The target is a DUF2529 domain-containing protein from Geomicrobium.

Target sequence: MMKMYTTQLQRVFTLIQNQEEQIEESSRMLAAALVGEGTIYLCASARFQSLAQALTENPDTLDKTVYLPLDDALKVVTPADRLVYITEESDNENDNQRLQQILSAETPVVFLGSAAPDLQQVEGMEEPFYVETSSKGLVPNLDGSRSGYPGEIAIVYAYQMLMFHIKELLD

Starting binder sequence: MKFNKDLTEEEREHYEELEEFVKRFIKSLKNRPELSKEEREEILDDNLEFLDELAEQYESKGDKKLYDIVKELMEKMKKESQ

In silico complex, binder last:
């Protein structure tokens, strides 16, 4: 099982890497905060709040990158700041309200995860920056269910790709 | 399967997992007579998709032997699950 799961996880990493345009555009957008004396705020849905906090302590995290709960970040963002919103699940009506709040802020945002924003419910908004990860279980069980959901691993990998690209742009 | 003499240790470990997976799947499906024909086909197709995704990853990495092994195991699974 470990070899098959690892092979599938490598495929997930390859699919993230293949999003070259989205990674480069998201990185360029986030890098503008650092050039413009702004802050990159890491925010997350409830499931990923602890992960987002842990990412701010990663040695490769850039100096102007901090975690805040989404509601707190939306109160303090300026046009010089940028947002990263980490999520893998589309919740009920609360997710739609949260998406509306994020997209209505005048601050650019990158969505990081497997739940694509539902733009049809957000009027007048441009297409968001989105780095897609995988949400499905990577290995089938004998009963037809799935196991090996890559969630947190895929998000950390995609985050690292963004950090490397921002560093390259600023060098 | 006739690949095991020319495999590296790592390739052999992958092959052993793949072979066990396919054997357990075939046995499991035969031991569930309550499943409808439609349910069997859906489960088979999902597991073939999983194997095909593995094959695609092996191909992209240049792992030709493992690619061929997975493709042969997919045919065995299709044949023995009917």
């Amino acid at each position: 099982m470990m070899k098959m799961y690892t092979t599938q996880l490598q495929r997930v990493f390859t699919l993230i890497q293949n999003q070259e345009e989205q990674i480069e555009e998201s990185s360029r957008m986030l890098a503008a905060a650092l050039v413009g004396e702004g802050t990159i705020y890491l925010c997350a849905s409830a499931r990923f709040q602890s992960l987002a906090q842990a990412l701010t302590e990663n040695p490769d995290t850039l100096d102007k990158t901090v975690y805040l709960p989404l509601d707190d970040a939306l109160k303090v963002v300026t046009p010089a700041d940028r947002l990263v919103y980490i999520t893998e699940e589309s919740d009920n009506e609360n997710d739609n309200q949260r998406l509306q709040q994020i997209l209505s802020a005048e601050t650019p945002v990158v969505f990081l995860g497997s739940a694509a924003p539902d733009l049809q419910q957000v009027e007048g908004m441009e297409e968001p920056f989105y780095v897609e990860t995988s949400s499905k279980g990577l290995v089938p069980n004998l009963d037809g269910s799935r196991s090996g959901y890559p969630g947190e691993i895929a998000i950390v990998y995609a985050y690292q790709m963004l950090m490397f690209h921002i560093k390259e742009l600023l060098d | 399967m006739k690949f095991n003499k020319d495999l590296t240790e790592e390739e052999r470990e992958h092959y052993e997992e793949l072979e066990e997976f396919v054997k357990r799947f075939i046995k499991s499906l035969k031991n569930r007579p309550e499943l409808s024909k439609e349910e069997r086909e859906e489960i088979l197709d999902d597991n073939l998709e999983f194997l095909d995704e593995l094959a695609e990853q092996y191909e992209s990495k240049g792992d030709k032997k493992l690619y061929d092994i997975v493709k042969e195991l997919m045919e065995k699974m299709k044949k023995e699950s009917q």

All the structures and binding outcomes here come from computation, and none has been measured.

## Candidate 1: His14 and Glu53

The edits are His14→Lys and Glu53→Asp. The binder's His14 rests against target Lys3, while Glu53 hydrogen-bonds to target Gln8 and forms salt bridges with Arg11 and Lys136.

The binder bearing both is predicted to underperform the parent sequence. Lys14 still meets Lys3, but the shorter Asp53 only grazes Gln8 and Arg11. Lost reach may matter, as may placing one lysine beside another.

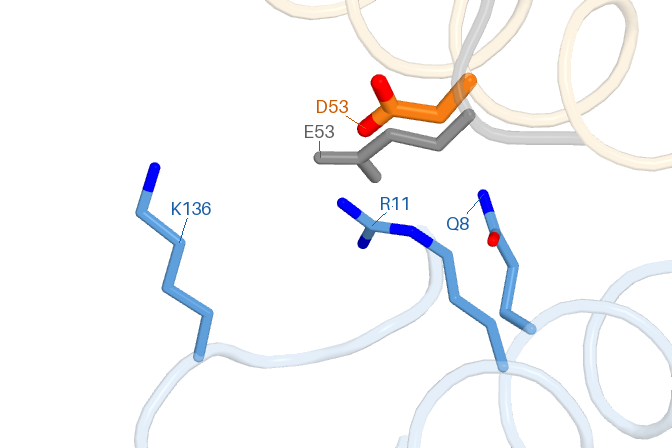
Glu53→Asp near target Gln8, Arg11 and Lys136, with the old side chain gray, the new one orange and target residues blue. Each close-up shows one of several predicted models, with close polar atoms joined by dashes; the discussion ignores those that don't recur across predictions.

## Candidate 2: Glu56 and Gln57

Next come Glu56→Arg and Gln57→Arg on the binder's second helix. Glu56 only brushes target Arg11, and Gln57 lies against target Thr7, Gln10 and Arg11.

Binding is modelled for the pair, and it suffers. Arg57 gains a hydrogen bond to target Thr14 but leaves Arg11, while Arg56 brings positive charge close to that same arginine. Repulsion is a plausible cause.

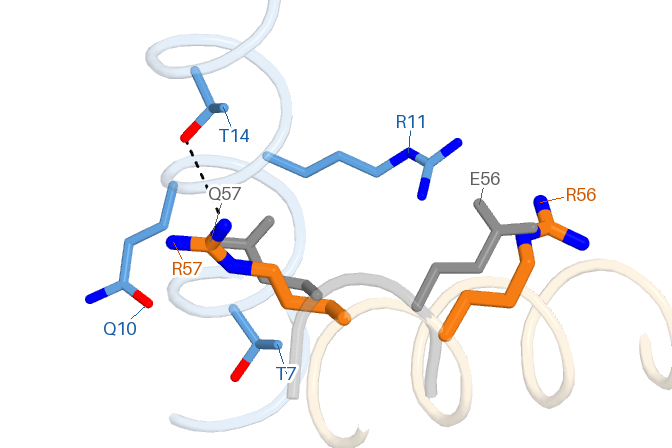
Gln57→Arg and Glu56→Arg with target Thr7, Gln10, Arg11 and Thr14.

## Candidate 3: Glu17 and Arg24

Glu17→Asp and Arg24→Tyr both fall on the first helix. Glu17 hydrogen-bonds to the backbone of target Met1, Met2, Lys3 and Met4, whereas Arg24 hardly reaches target Leu142.

The thing to know about this pair is that it greatly weakens the predicted interaction. The binder cannot be placed reliably, so its new contacts are unknown. Glu17 probably caps the exposed backbone NH groups where a target helix begins, and shortening it could disturb that fit, though Tyr24 may share the blame.

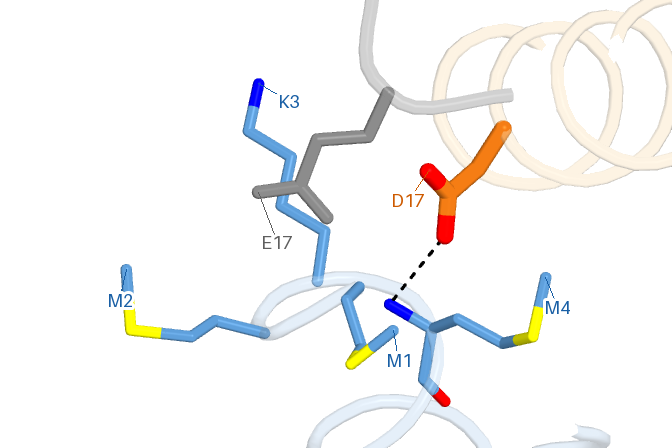
Glu17→Asp beside target Met1, Met2, Lys3 and Met4.

## Candidate 4: Glu13 and Glu17

Glu13→Gln changes a salt-bridge partner of target Lys3, and Glu17→Met changes the residue bonded to the target's first backbone positions.

The expected affinity trails that of the parent sequence by a wide margin. Gln13 still hydrogen-bonds to Lys3. Met17 nestles against target Met1, Lys3 and Met4 but makes none of the backbone bonds, suggesting that filling this space is not enough.

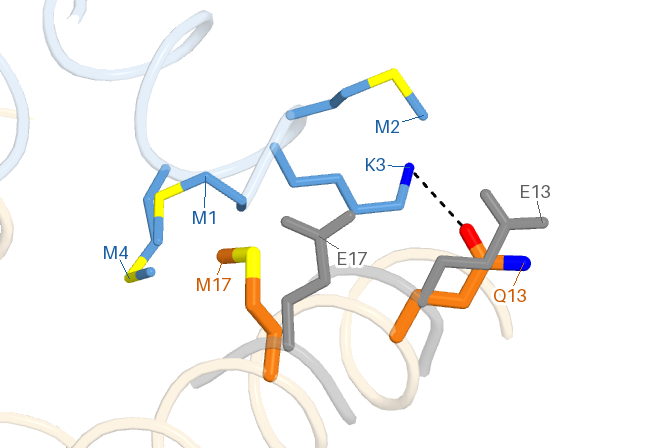
Glu17→Met and Glu13→Gln with target Met1 through Met4.

## Candidate 5: Asn47 and Glu53

This candidate combines Asn47→His with Glu53→Asn. Asn47 touches target Pro140, and Glu53 bonds to target Gln8, Arg11 and Lys136.

Against the parent sequence, the variant wins on predicted affinity and takes its place. His47 reaches both Pro140 and target Leu142, and Asn53 stays against Arg11 without the salt bridges. Elsewhere, binder Phe25 meets Leu142 and the backbone of binder Phe50 bonds to Gln8. A snugger fit may explain the gain, and the charge at position 53 looks dispensable.

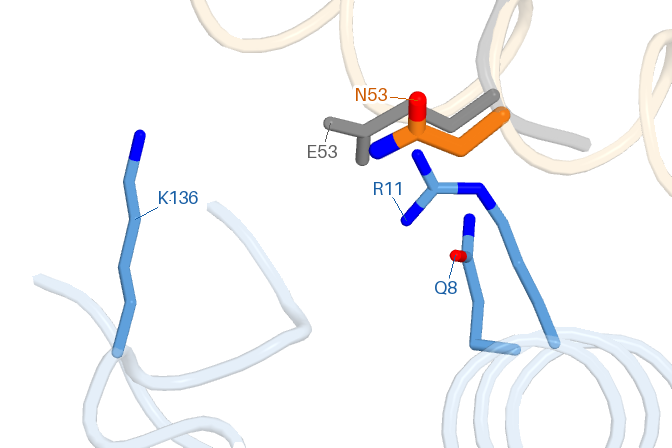
Glu53→Asn near target Gln8, Arg11 and Lys136.

## Candidate 6: Ile43 and Lys61

The edits are Ile43→Glu and Lys61→Met. Ile43 skims target Leu142 and Gly144, while Lys61 hydrogen-bonds to target Gln10.

With both in place, the target is predicted to be engaged better, making this the new parent sequence. Glu43 and Met61 only graze Leu142 and Gln10 respectively, and binder His47 loses its Leu142 contact. The contacts do not explain the improvement.

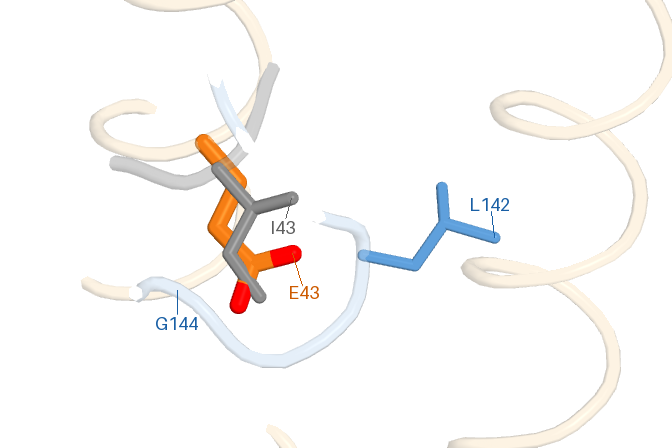
Ile43→Glu beside target Leu142 and Gly144.

## Candidate 7: Phe50, Asn53 and Glu56

Phe50→Tyr, Asn53→Arg and Glu56→Lys arrive together. Phe50 sits among target Met4, Gln8, Leu138, Val139 and Pro140. In the current parent sequence, Asn53 hydrogen-bonds to target Arg11 and Glu56 forms a salt bridge with it.

The binder bearing all three falls far below the parent sequence in predicted binding, and it docks differently. Tyr50 touches target Met1, Met4 and Val139 and bonds to the Pro140 backbone, while Arg53 and Lys56 find no lasting partner. Positive charges facing Arg11, the added hydroxyl, or both may displace the binder.

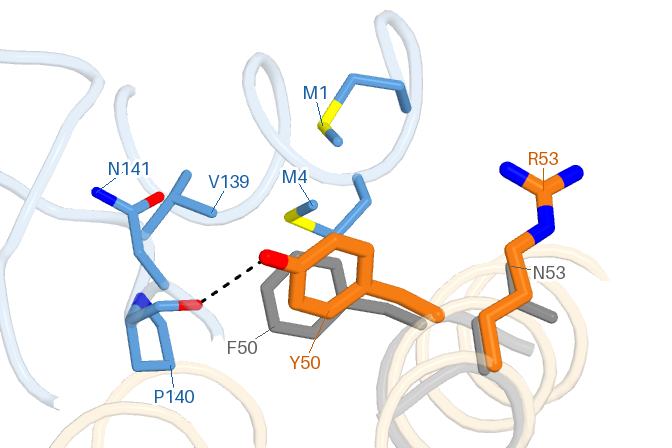
Phe50→Tyr and Asn53→Arg with target Met1, Met4, Val139, Pro140 and Asn141, the old binder laid onto the new pose.

## Candidate 8: Glu17 and Glu56

Here Glu17→Gly joins Glu56→Arg. The original glutamates hold the target's Met1-to-Met4 backbone and its Arg11, respectively.

Binding is computed for these edits, and they hurt it. Gly17 has no side chain to accept hydrogen bonds and scarcely touches Met4. Arg56 lies against Arg11, replacing attraction with like charge. Either change could account for the loss.

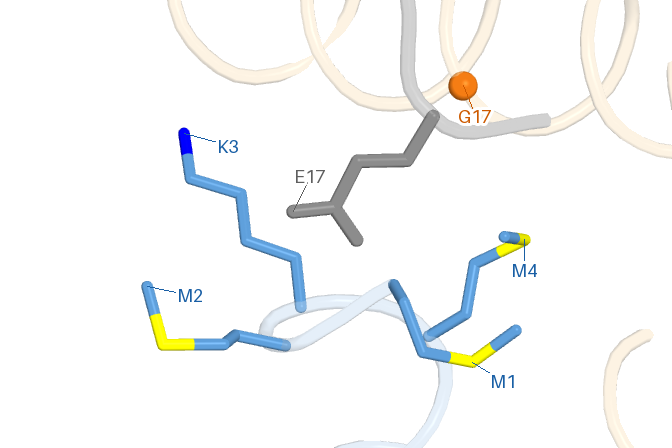
Glu17→Gly beside target Met1 through Met4.

## Candidate 9: Leu18 and Phe50

The edits are Leu18→Val and Phe50→Ala. Leu18 leans on target Met4, and Phe50 spans target Met4, Gln8 and Leu138 through Pro140.

What matters about this pair is that it weakens the modelled interaction. Val18 keeps its Met4 contact, but Ala50 retains only Pro140. Removing the ring probably leaves a gap in a largely hydrophobic patch.

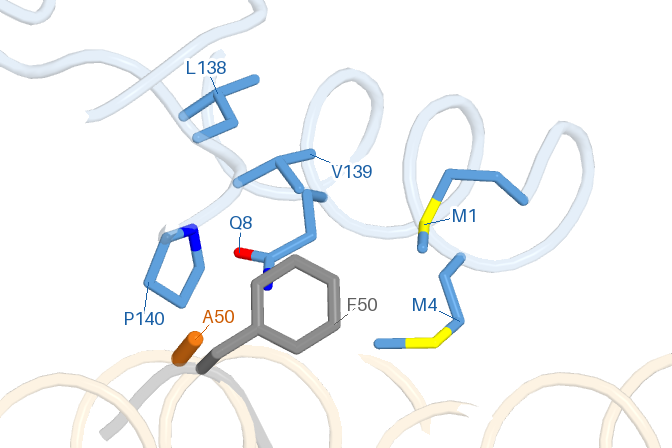
Phe50→Ala with target Met1, Met4, Gln8, Leu138, Val139 and Pro140.

## Candidate 10: Glu43, Ser60 and Met61

This candidate carries Glu43→Tyr, Ser60→Tyr and Met61→Gln. Glu43 and Met61 only brush target Leu142 and Gln10 respectively, and Ser60 has no consistent contact.

The predicted affinity exceeds that of the parent sequence, so all three edits carry forward. Tyr43 lies against target Asp143 and Gly144 and hydrogen-bonds to the Asp143 backbone. Tyr60 reaches target Thr14, while Gln61 remains marginal. The two rings likely help by covering more surface at opposite ends of the interface.

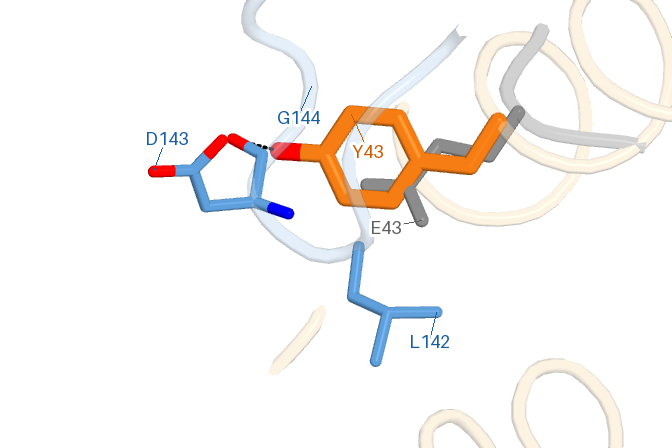
Glu43→Tyr beside target Leu142, Asp143 and Gly144.

## Candidate 11: Arg24 and Asp46

Next are Arg24→Glu and Asp46→Thr. Arg24 sits at the fringe of target Leu142, and Asp46 forms a salt bridge with target Arg146.

The variant roughly ties the parent sequence on predicted affinity and is not kept. Glu24 stays peripheral, and Thr46 only skims target Pro140 and Arg146. The lost salt bridge seems to contribute little.

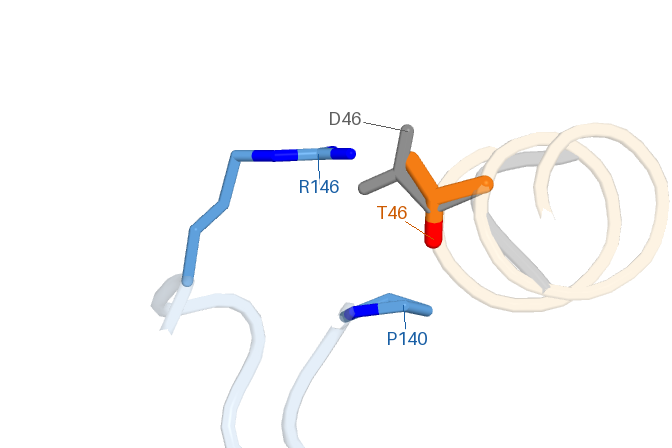
Asp46→Thr near target Pro140 and Arg146.

## Candidate 12: Tyr43 and Leu54

Tyr43→Phe removes the hydroxyl from the ring that bonds to the target's Asp143 backbone. Leu54→Ala trims a side chain touching target Met4, Thr7 and Gln8.

With these in place, the target is expected to be engaged about as well as by the parent sequence, which stays. Phe43 still covers target Asp143 and Gly144, suggesting that the hydrogen bond is optional. Ala54 gives up most of the leucine's contact, and the structure does not show why that is tolerated.

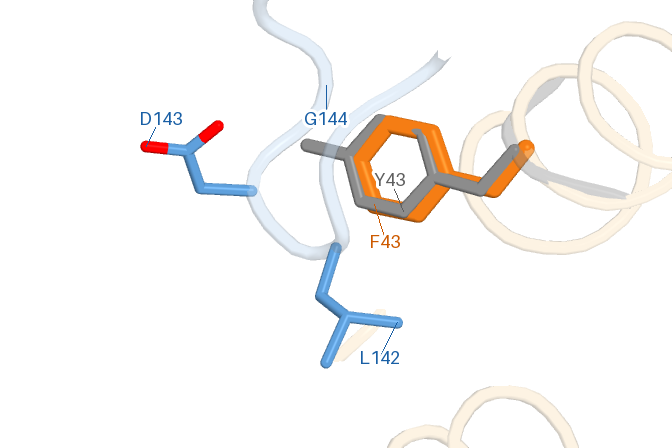
Tyr43→Phe beside target Leu142, Asp143 and Gly144.

## Candidate 13: Leu18 and Asn53

The edits are Leu18→Trp and Asn53→Gln. Leu18 touches target Met4, and Asn53 hydrogen-bonds to target Arg11.

The binder bearing them is predicted to perform much like the parent sequence and does not replace it. Trp18 still meets Met4, and Gln53 rests on Arg11 without the bond. Elsewhere, binder Tyr58 gains a hydrogen bond to target Thr7, while binder Glu10 and Glu49 lose salt bridges to target Lys3 and Arg146. Both edited positions appear to have room for a larger residue.

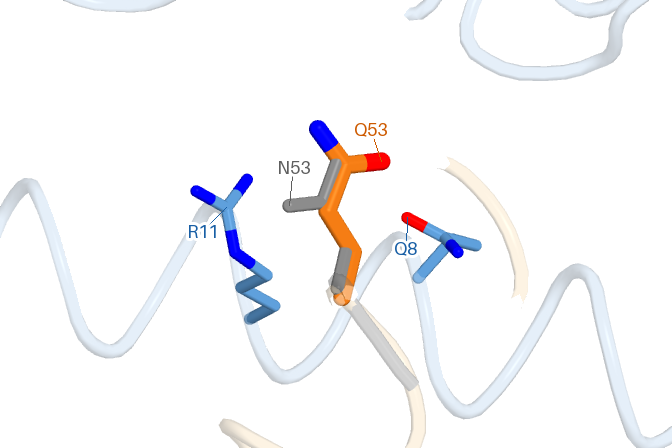
Asn53→Gln near target Gln8 and Arg11.

## Candidate 14: Glu13 and His14

Glu13→Gln and His14→Ser alter two neighbors of target Lys3. Both original residues touch it, Glu13 through a salt bridge.

Binding is modelled for the pair, which neither clearly helps nor hurts, so the parent sequence stands. Gln13 hydrogen-bonds to Lys3, and Ser14 largely withdraws. Since Gln13 is tolerated here, Met17 is the likelier cause of the large drop in candidate 4.

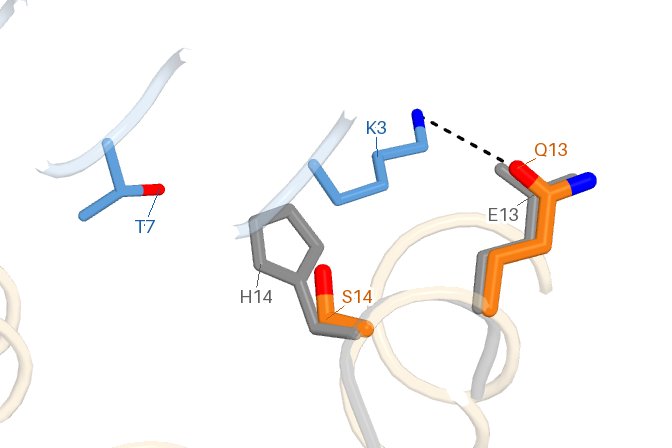
Glu13→Gln and His14→Ser with target Lys3 and Thr7.

## Candidate 15: Glu17, Asp46 and Glu56

This candidate has Glu17→Asp, Asp46→Gln and Glu56→Pro. Glu17 bonds to the target's Met1-to-Met4 backbone, while Asp46 and Glu56 pair with target Arg146 and Arg11 respectively.

The point to note is that the trio weakens the predicted interaction. Asp17 keeps the bonds to Met1, Met2 and Lys3 but misses the one to Met4. Gln46 shifts to target Gly144, and Pro56 touches Arg11 without a salt bridge. The incomplete cap may contribute, as may proline's tendency to disrupt a helix.

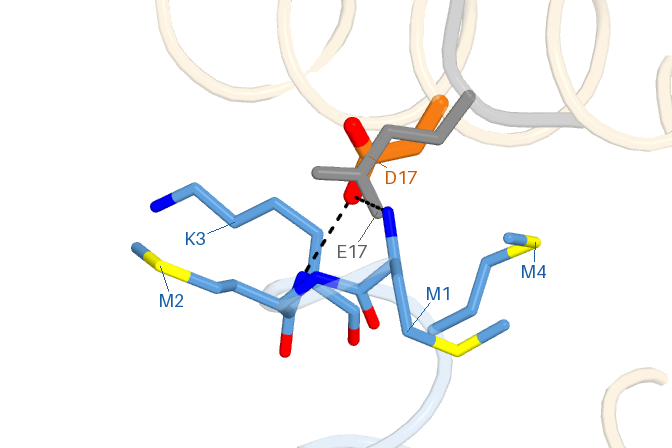
Glu17→Asp against target Met1 through Met4.

## Candidate 16: Arg32 and Phe50

The edits are Arg32→Gln, in the binder's loop, and Phe50→Trp. Arg32 hydrogen-bonds to the backbone of target Leu142, and Phe50 fills the patch between target Met4, Gln8 and Leu138 through Pro140.

The expected affinity about equals that of the parent sequence, which is retained. Gln32 makes the same backbone bond, and Trp50 keeps the phenylalanine's contacts while adding target Tyr5. The patch seems to accept a larger ring without rewarding it.

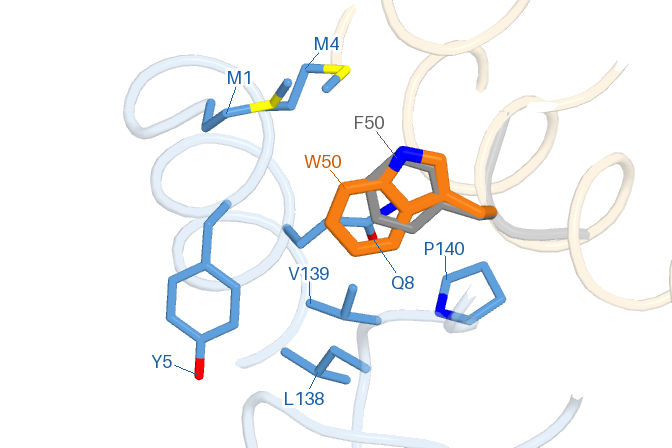
Phe50→Trp with target Met1, Met4, Tyr5, Gln8, Leu138, Val139 and Pro140.

## What this target wants

The best design overall is candidate 10, which carries Ile43→Tyr, Asn47→His, Glu53→Asn, Ser60→Tyr and Lys61→Gln relative to the start. It is predicted to bind far better than the starting binder, with a confidently modelled interface.

Final binder sequence: MKFNKDLTEEEREHYEELEEFVKRFIKSLKNRPELSKEEREEYLDDHLEFLDNLAEQYEYQGDKKLYDIVKELMEKMKKESQ

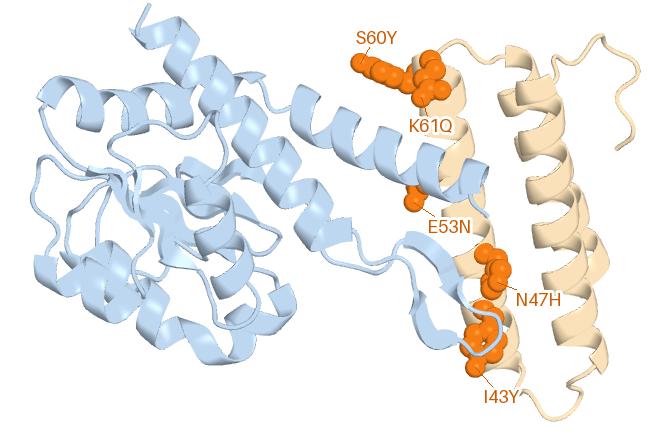
The final complex, with the target pale blue, the binder pale orange and side chains that differ from the start as orange spheres.

The predictions favor two anchors on the binder: glutamate at 17 to cap the target's Met1-to-Met4 backbone, and phenylalanine or tryptophan at 50 between target Met4 and Pro140. Facing target Arg11, they favor glutamate at 56 and a neutral amide at 53. At the edges, they favor histidine at 47 against target Pro140, an aromatic ring at 43 over target Asp143 and Gly144, and tyrosine at 60 against target Thr14. Binder positions 13, 18, 24, 32, 46 and 54 each accept at least one substitute.

Because the edits came in groups, individual credit remains an inference. Still, the predictions argue against replacing Glu17, putting alanine or tyrosine at 50, placing proline at 56, or bringing positive charge near the target's Arg11.